# Nanobody edits at the interface with a Streptomyces antitoxin

The target is a YwqK family antitoxin from a Streptomyces toxin-antitoxin system.

Target sequence: MRIDVDDPELDVGIDQSLIRQGRPFTGETVETDPRTGQVVAVTTYAEGLEDGPARAWYSDGTDRAEGQCRRGIPYGRWRDWHQNGRLAVEKEYGARGTVRSIKKWSESGELIDDRTFDA

Starting nanobody, numbered sequentially rather than by an antibody scheme: EVQLVESGGGVVQPGGSLRLSCAASGFFFGNPFKYWYRQAAGIERELIARIKSERHAKYVDSVKGRFTISRDNSENTMYLQMNSLRAEDTGLYYCAKGNGSRYEPDPVIWGQGTLVTVSS

In silico complex, binder last:
Amino acid sequence: MRIDVDDPELDVGIDQSLIRQGRPFTGETVETDPRTGQVVAVTTYAEGLEDGPARAWYSDGTDRAEGQCRRGIPYGRWRDWHQNGRLAVEKEYGARGTVRSIKKWSESGELIDDRTFDA
Amino acid sequence: EVQLVESGGGVVQPGGSLRLSCAASGFFFGNPFKYWYRQAAGIERELIARIKSERHAKYVDSVKGRFTISRDNSENTMYLQMNSLRAEDTGLYYCAKGNGSRYEPDPVIWGQGTLVTVSS
């Protein structure tokens, strides 16, 4: 089920879980730019928590971010891009949402941060 | 890393208006709700408004009809328009967003606050 974030029955519980029509939400939420109609974010939920893919775009439709969650926790590879389409940030998440590595690039493509957090 | 920075606070006479801004850096994956809270001296922070989009805002009764929460389409700035201000509105104003994670110790991410003083 895919619903707009503007759905009037979409709410949050005390624990910040997403609720629709009094029940924990399972499906996708969509955010659109009202000026252009472009989809700018899609987030996947299971039982009120982020679970599955997440993607975002700039208003012109170019990639802005992507990653995934499991039961509200980010995992695996997360990427953000500059508006010019170049990669800006790449993170790798481990178990329980810990950041294992992070790389950052300038708008011109220069590597400006490269850290690893091996335990 | 998400950071929230409030601005636009100041001193205003009763009946006056202020517009607060909340600038965010970083991404907002998670629940789509954003919030304004306030804290008067010696009192716990209170939620005063929340928003998903410009059309879906909710307010506590004490500010309803006087305050309007909004955000721009770029998703990085949220606003609180405060009209018909009263002395009881004096306090430190915070923007916040829901964290979405059950494993974080705080389900809400906070800014540093901006001071609003309503006095004659």
């Amino acid at each position: 089920m895919r619903i707009d974030v503007d759905d009037p029955e979409l709410d949050v519980g005390i624990d910040q879980s997403l609720i629709r029509q009094g029940r924990p939400f399972t499906g996708e939420t969509v955010e659109t730019d009202p000026r252009t109609g472009q989809v700018v974010a899609v987030t996947t939920y299971a039982e009120g928590l982020e679970d599955g893919p997440a993607r975002a775009w700039y208003s012109d439709g170019t990639d802005r971010a992507e990653g995934q969650c499991r039961r509200g926790i980010p995992y695996g590879r997360w990427r953000d891009w500059h508006q010019n389409g170049r990669l800006a940030v790449e993170k790798e998440y481990g178990a329980r949402g810990t950041v294992r590595s992070i790389k950052k690039w300038s708008e011109s493509g220069e590597l400006i941060d490269d850290r690893t957090f091996d335990a | 890393e998400v950071q929230l920075v409030e601005s636009g606070g100041g001193v205003v006479q009763p009946g006056g208006s202020l517009r607060l801004s909340c600038a965010a850096s970083g991404f907002f994956f998670g629940n789509p709700f954003k919030y304004w809270y306030r804290q008067a001296a010696g009192i716990e922070r209170e939620l005063i408004a929340r928003i998903k989009s410009e059309r879906h805002a909710k307010y506590v009764d004490s500010v309803k009809g006087r305050f309007t929460i909004s955000r721009d389409n770029s998703e990085n700035t949220m606003y609180l328009q405060m009209n018909s201000l009263r002395a009881e509105d004096t306090g430190l104003y915070y923007c916040a967003k829901g964290n979405g994670s059950r494993y974080e110790p705080d389900p809400v991410i906070w800014g540093q606050g901006t001071l609003v003083t309503v006095s004659s």

Every structure and outcome here comes from a computed prediction, and none from a measurement.

## CDR1 and its neighboring loops

Trial 1. What happens when the binder takes F33M in CDR1 together with S101D in CDR3?

Result: A predicted loss against the starting design. The binder's F33 rests on target D11 and V12, while its S101 only grazes target G72 and I73. The variant cannot be placed on the target with confidence, so its contacts are unknown. Trading a flat ring for a flexible chain may cost packing, and a new negative charge may be unwelcome on this acidic target, but the trial cannot separate the two.

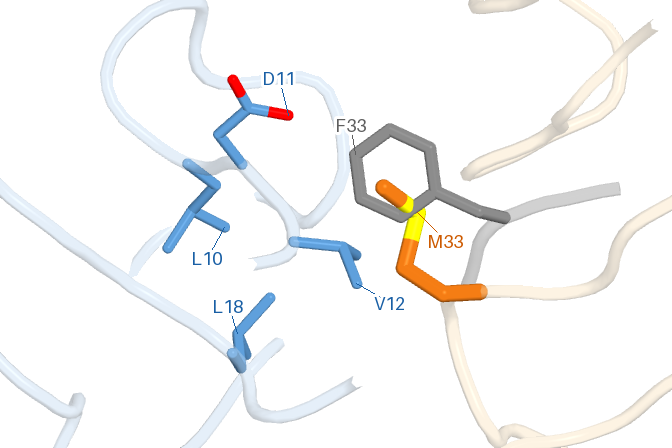
F33M beside target L10, D11, V12 and L18, with the old side chain in gray, the new one in orange and target residues in blue. Dashes in these pictures mark polar contacts in a single prediction; the text counts only contacts that most of the models share.

Trial 2. How does K58I, which removes a positive charge from the binder's CDR2, compare with the start?

Result: The calculation disfavors it. Binder K58 makes only glancing contact with target D11, and the variant has no reliable pose. So light a contact explains little, though lysine may offer the aspartate a longer-range attraction that isoleucine cannot.

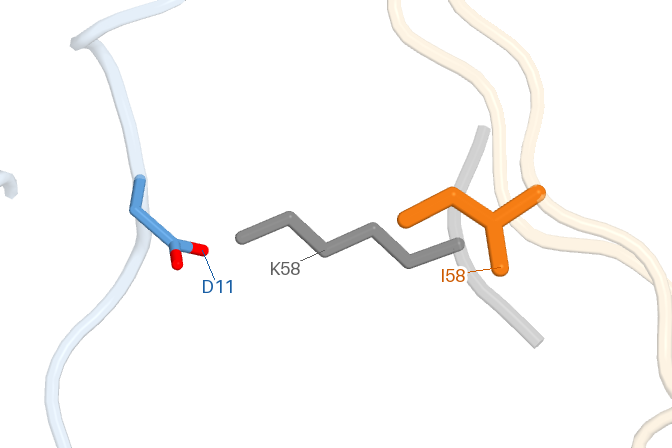
K58I shown with target D11.

Trial 3. What if the binder's CDR1 takes a small, polar side chain through F33T alone?

Result: This variant is expected to be a weaker binder, so the start remains the best design so far. The prediction does not settle on a binding arrangement. Threonine is probably too short to cover target D11 and V12 as the phenyl ring does, and here the loss can be assigned to position 33.

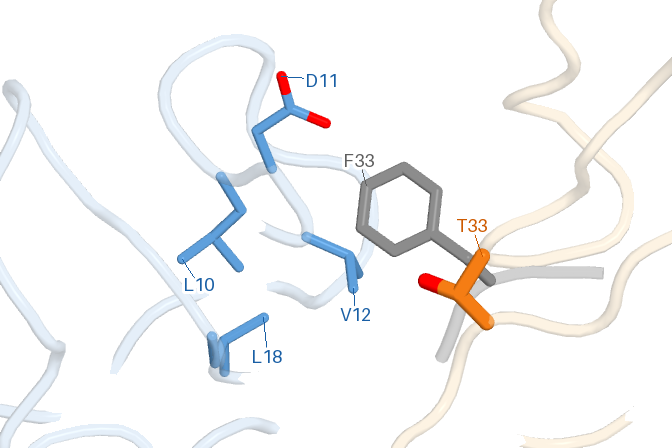
F33T near target L10, D11, V12 and L18.

## The base of CDR3

Trial 4. What comes of G98P, which exchanges the most flexible residue for the most constrained in the binder's CDR3?

Result: A large predicted gain, and the variant becomes the best design so far. Glycine only brushes target Q16, whereas the proline ring packs against it. Proline also restricts the backbone, which may hold the loop in a shape suited to the target. The gain comes even though binder P32 loses its contact with target L18.

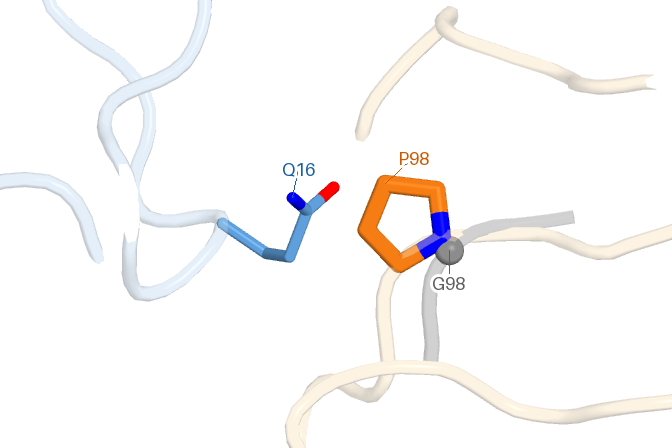
G98P beside target Q16.

Trial 5. With G98P carried forward, what does N99G do at the next binder position?

Result: Predicted affinity is essentially unchanged, and the edit is not kept. Binder N99 has no steady partner on the target, and glycine just skims target E50. Elsewhere, the backbone of binder E1 gains a hydrogen bond to target Y93, while binder Y103 comes away from target I73. These shifts may offset each other.

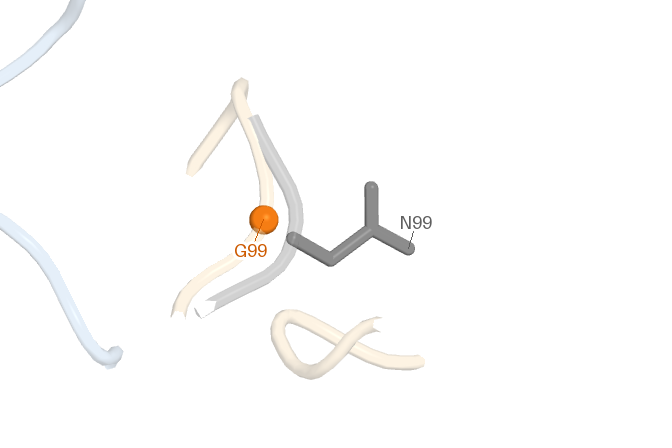
N99G, with no target residue near enough to be drawn.

## CDR1 and CDR2 at the target's N-terminal region

Trial 6. How does the binder fare with F33I in CDR1 and H56Y in CDR2?

Result: The pair comes out far behind in the prediction. In the best design so far, binder F33 lies against target L10, D11, V12 and L18, and binder H56 both touches target D6 and hydrogen bonds to its backbone. No dependable pose emerges for the variant. Isoleucine is hydrophobic but lacks a broad ring, and tyrosine may be too bulky for the histidine's place. Either or both could be responsible.

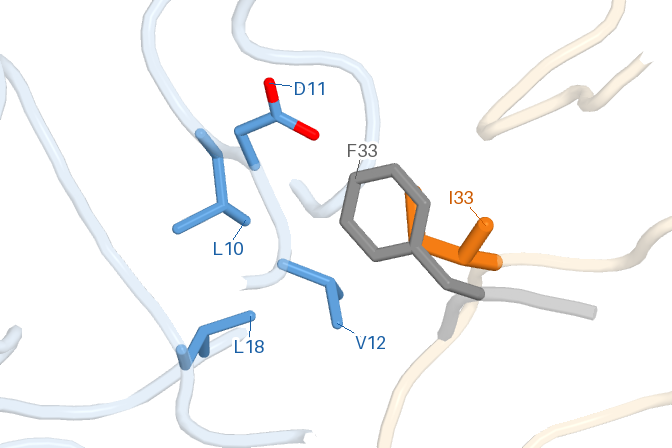
F33I among target L10, D11, V12 and L18.

Trial 7. What does P32A, which leaves only a methyl side chain at this binder position, do in CDR1?

Result: Predicted affinity is much lower. Binder P32 sits against target V5, and the alanine variant cannot be positioned reliably. The edit removes both nonpolar surface and a backbone restraint, so it may unsettle the neighboring binder residues N31 and F33 as well.

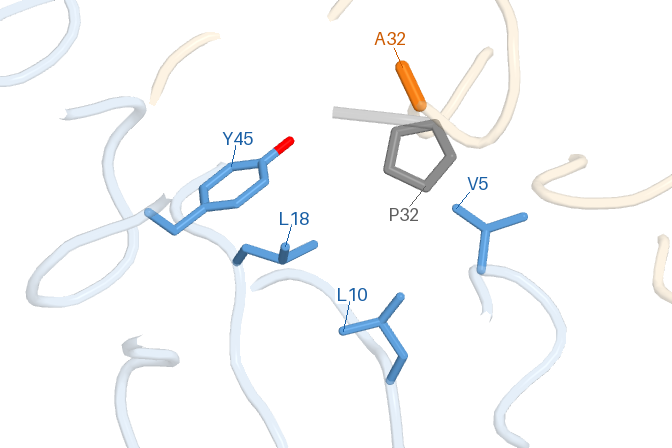
P32A laid onto the earlier design's pose, with target V5, L10, L18 and Y45.

Trial 8. What follows from reversing a charge in the binder's CDR2 with K52E?

Result: The edit is strongly disfavored by the calculation. Binder K52 hydrogen bonds to the backbone of target V5, D7 and L10 and leans on target V5 and D6. Where glutamate would sit is uncertain. Its carboxylate cannot donate hydrogen bonds to backbone carbonyls as lysine's ammonium group does, and the nearby target aspartates probably repel it.

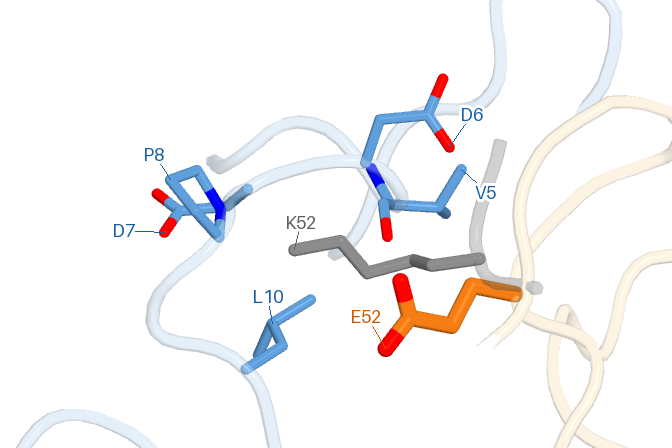
K52E beside target V5, D6, D7, P8 and L10.

Trial 9. Back in the binder's CDR1, how does a small hydroxyl side chain perform in P32S?

Result: A large predicted loss. As with alanine, there is no trustworthy pose to show what replaces proline's contact with target V5. Serine can form hydrogen bonds, but a valine side chain offers it no partner, and the loop is presumably looser without the ring.

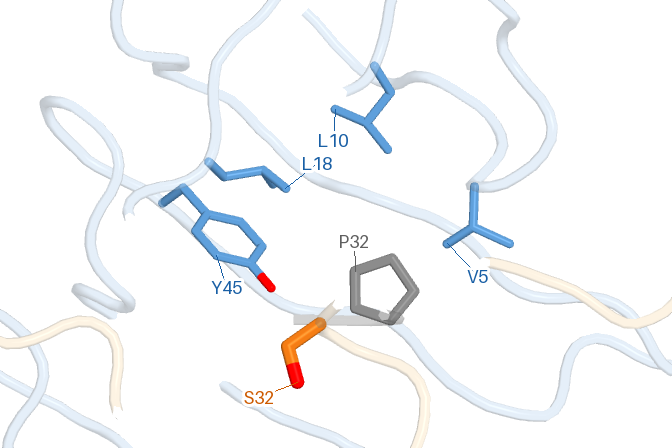
P32S overlaid on the earlier design's pose, near target V5, L10, L18 and Y45.

Trial 10. What about K52Y, which puts a neutral aromatic side chain in the binder's CDR2?

Result: This is expected to be a far weaker binder. Its placement is unresolved, but a tyrosine hydroxyl is unlikely to reproduce lysine's bonds to the backbone of target V5, D7 and L10. Since a neutral replacement also fares badly, repulsion need not be the whole explanation for K52E. Both edits remove the ammonium group.

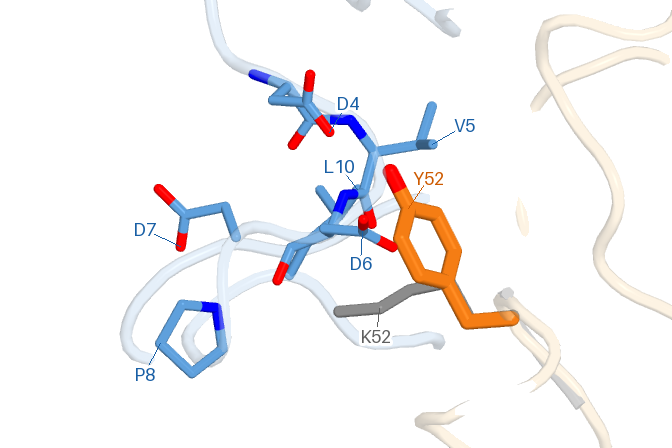
K52Y laid onto the earlier design's pose, with target D4, V5, D6, D7, P8 and L10.

Trial 11. How does a larger hydrophobic side chain do in the binder's CDR1, as in P32L?

Result: It comes out behind in the prediction, though by less than alanine or serine. Leucine keeps the contact with target V5 and reaches target L18, and the backbone of binder S74 gains a hydrogen bond to target R64. However, binder F29 leaves target A56, the backbone of binder N31 loses its bond to target Y45, and binder K52 loses its bond to the backbone of target V5. Leucine seems to supply nonpolar contact while displacing its neighbors. G98P is still the only edit retained.

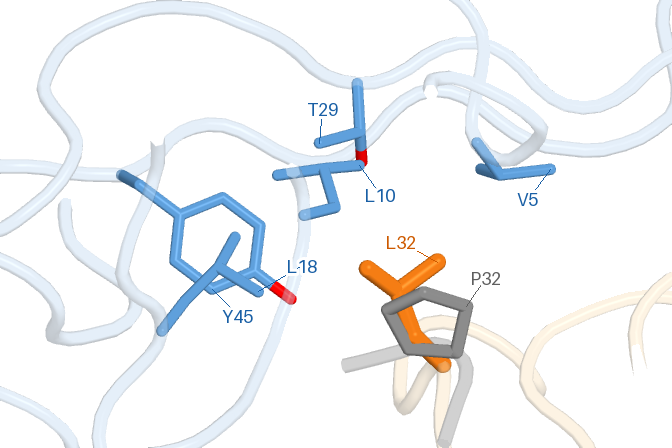
P32L among target V5, L10, L18, T29 and Y45.

## CDR3 and CDR1 across the binding face

Trial 12. What does G100S do by adding a small polar side chain to the binder's CDR3?

Result: Predicted affinity is much higher, making this the best design so far. Glycine only lightly touches target E50, R71, G72 and I73. Serine hydrogen bonds to target E50 and fits against target G72, so its hydroxyl plausibly anchors a loosely engaged part of the loop. Binder H56 also gains a hydrogen bond to target D6, as does the backbone of binder S74 to target R64.

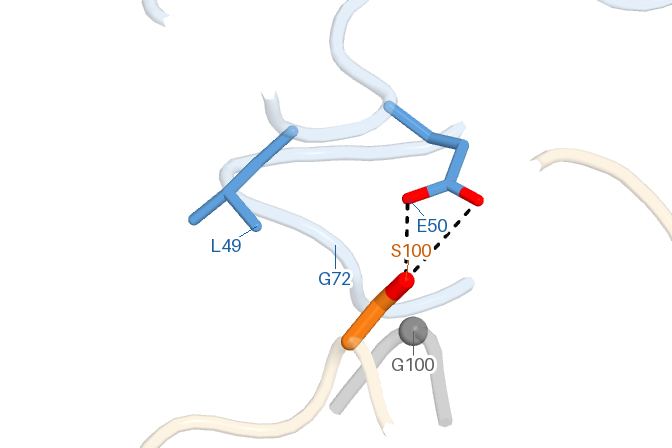
G100S beside target L49, E50 and G72.

Trial 13. With G98P and G100S both in place, how does the binder respond to P32N in CDR1?

Result: The calculation heavily disfavors it. Proline again rests on target V5, while the asparagine variant yields no convincing pose. A polar amide is a poor match for valine. Alongside alanine, serine and leucine, this suggests that the position needs both nonpolar contact and proline's particular shape.

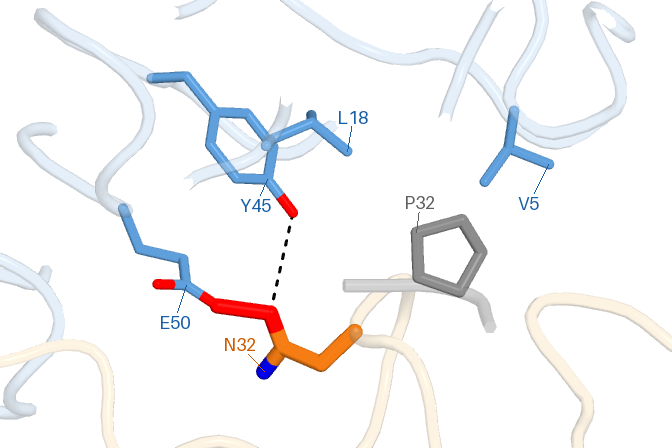
P32N near target V5, L18, Y45 and E50.

Trial 14. What happens when F33H swaps one aromatic ring for another in the binder's CDR1?

Result: The predicted loss is large. Histidine still meets target D11 and V12 but lacks phenylalanine's contact with target L18. Binder H56 also loses its hydrogen bond to target D6, binder S100 its packing against target G72, and binder R102 its bond to the backbone of target D15. A smaller, more polar ring apparently suits this patch less well, with effects that reach the other loops.

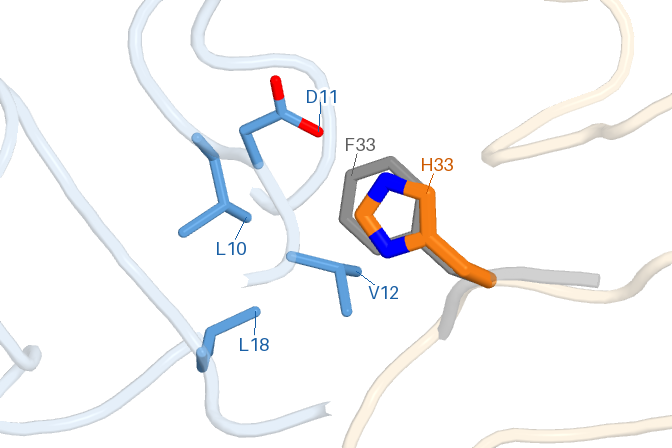
F33H beside target L10, D11, V12 and L18.

Trial 15. What is the effect of N31Q, which lengthens a binder CDR1 side chain by one methylene group?

Result: Predicted affinity is lower. Glutamine retains asparagine's hydrogen bond to the backbone of target Q16, and its own backbone still bonds to target Y45 and E50. It adds packing against target L18 and Y45. Meanwhile, binder F33 loses target L18, binder F27 shifts from target W78 toward A56 and A65, and binder S74 loses its bond to target R64, although binder H56 gains one to the backbone of target D6. The longer side chain may win its contacts at the expense of binder F33.

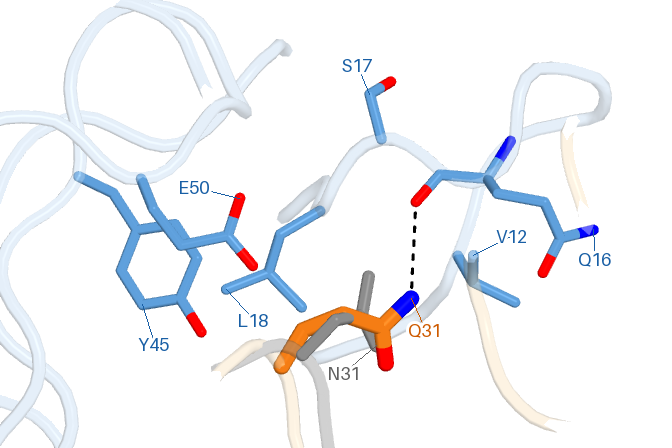
N31Q among target V12, Q16, S17, L18, Y45 and E50.

Trial 16. How does the binder do with F28M in CDR1 combined with S101N in CDR3?

Result: The pair comes out ahead in the prediction, and both edits are kept. Neither residue at binder position 28 makes steady contact with the target. At binder position 101, serine's faint touch on target G72 and I73 gives way to asparagine packing against I73. The backbone bond from binder S74 to target R64 is lost. Closer packing could explain the gain, but so could an indirect effect on CDR1, and neither edit is tested alone.

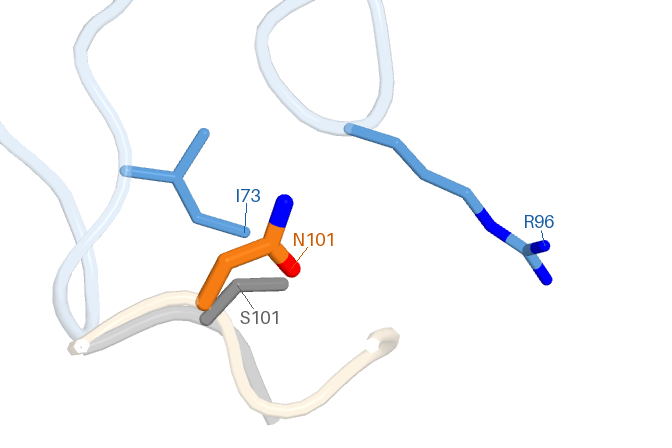
S101N beside target I73 and R96.

## The whole interface

The best design overall carries F28M, G98P, G100S and S101N. It is expected to be a much stronger binder than the start, and its interface is predicted with confidence.

Final nanobody sequence: EVQLVESGGGVVQPGGSLRLSCAASGFMFGNPFKYWYRQAAGIERELIARIKSERHAKYVDSVKGRFTISRDNSENTMYLQMNSLRAEDTGLYYCAKPNSNRYEPDPVIWGQGTLVTVSS

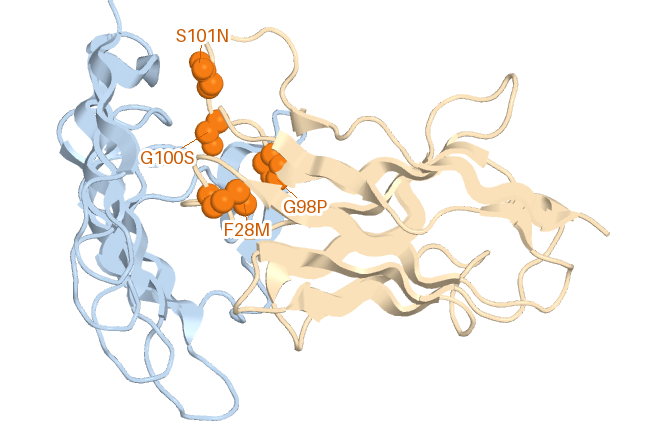
The final complex, with the target in pale blue, the binder in pale orange and the side chains that differ from the start as orange spheres.

In CDR1, the predictions favor a short amide at binder position 31, proline at 32 against target V5, and phenylalanine at 33 over target D11, V12 and L18. In CDR2, they favor lysine at 52, donating hydrogen bonds to the target's backbone, and lysine over isoleucine at 58. In CDR3, they favor proline at 98 against target Q16 and a small hydroxyl at 100 facing target E50. Binder M28 and N101 are supported only as a pair.

The modelled interface also rests on binder F27 and F29 around target W78, and on salt bridges from binder R50 and R71 to target D11 and E31, respectively. No trial tests these residues.

The predictions argue against smaller or more polar side chains at binder position 33, replacing the proline at 32, lengthening the amide at 31, and removing the ammonium group at 52. They favor added contact where CDR3 only brushes the target, provided the close fit of CDR1 and CDR2 is largely preserved.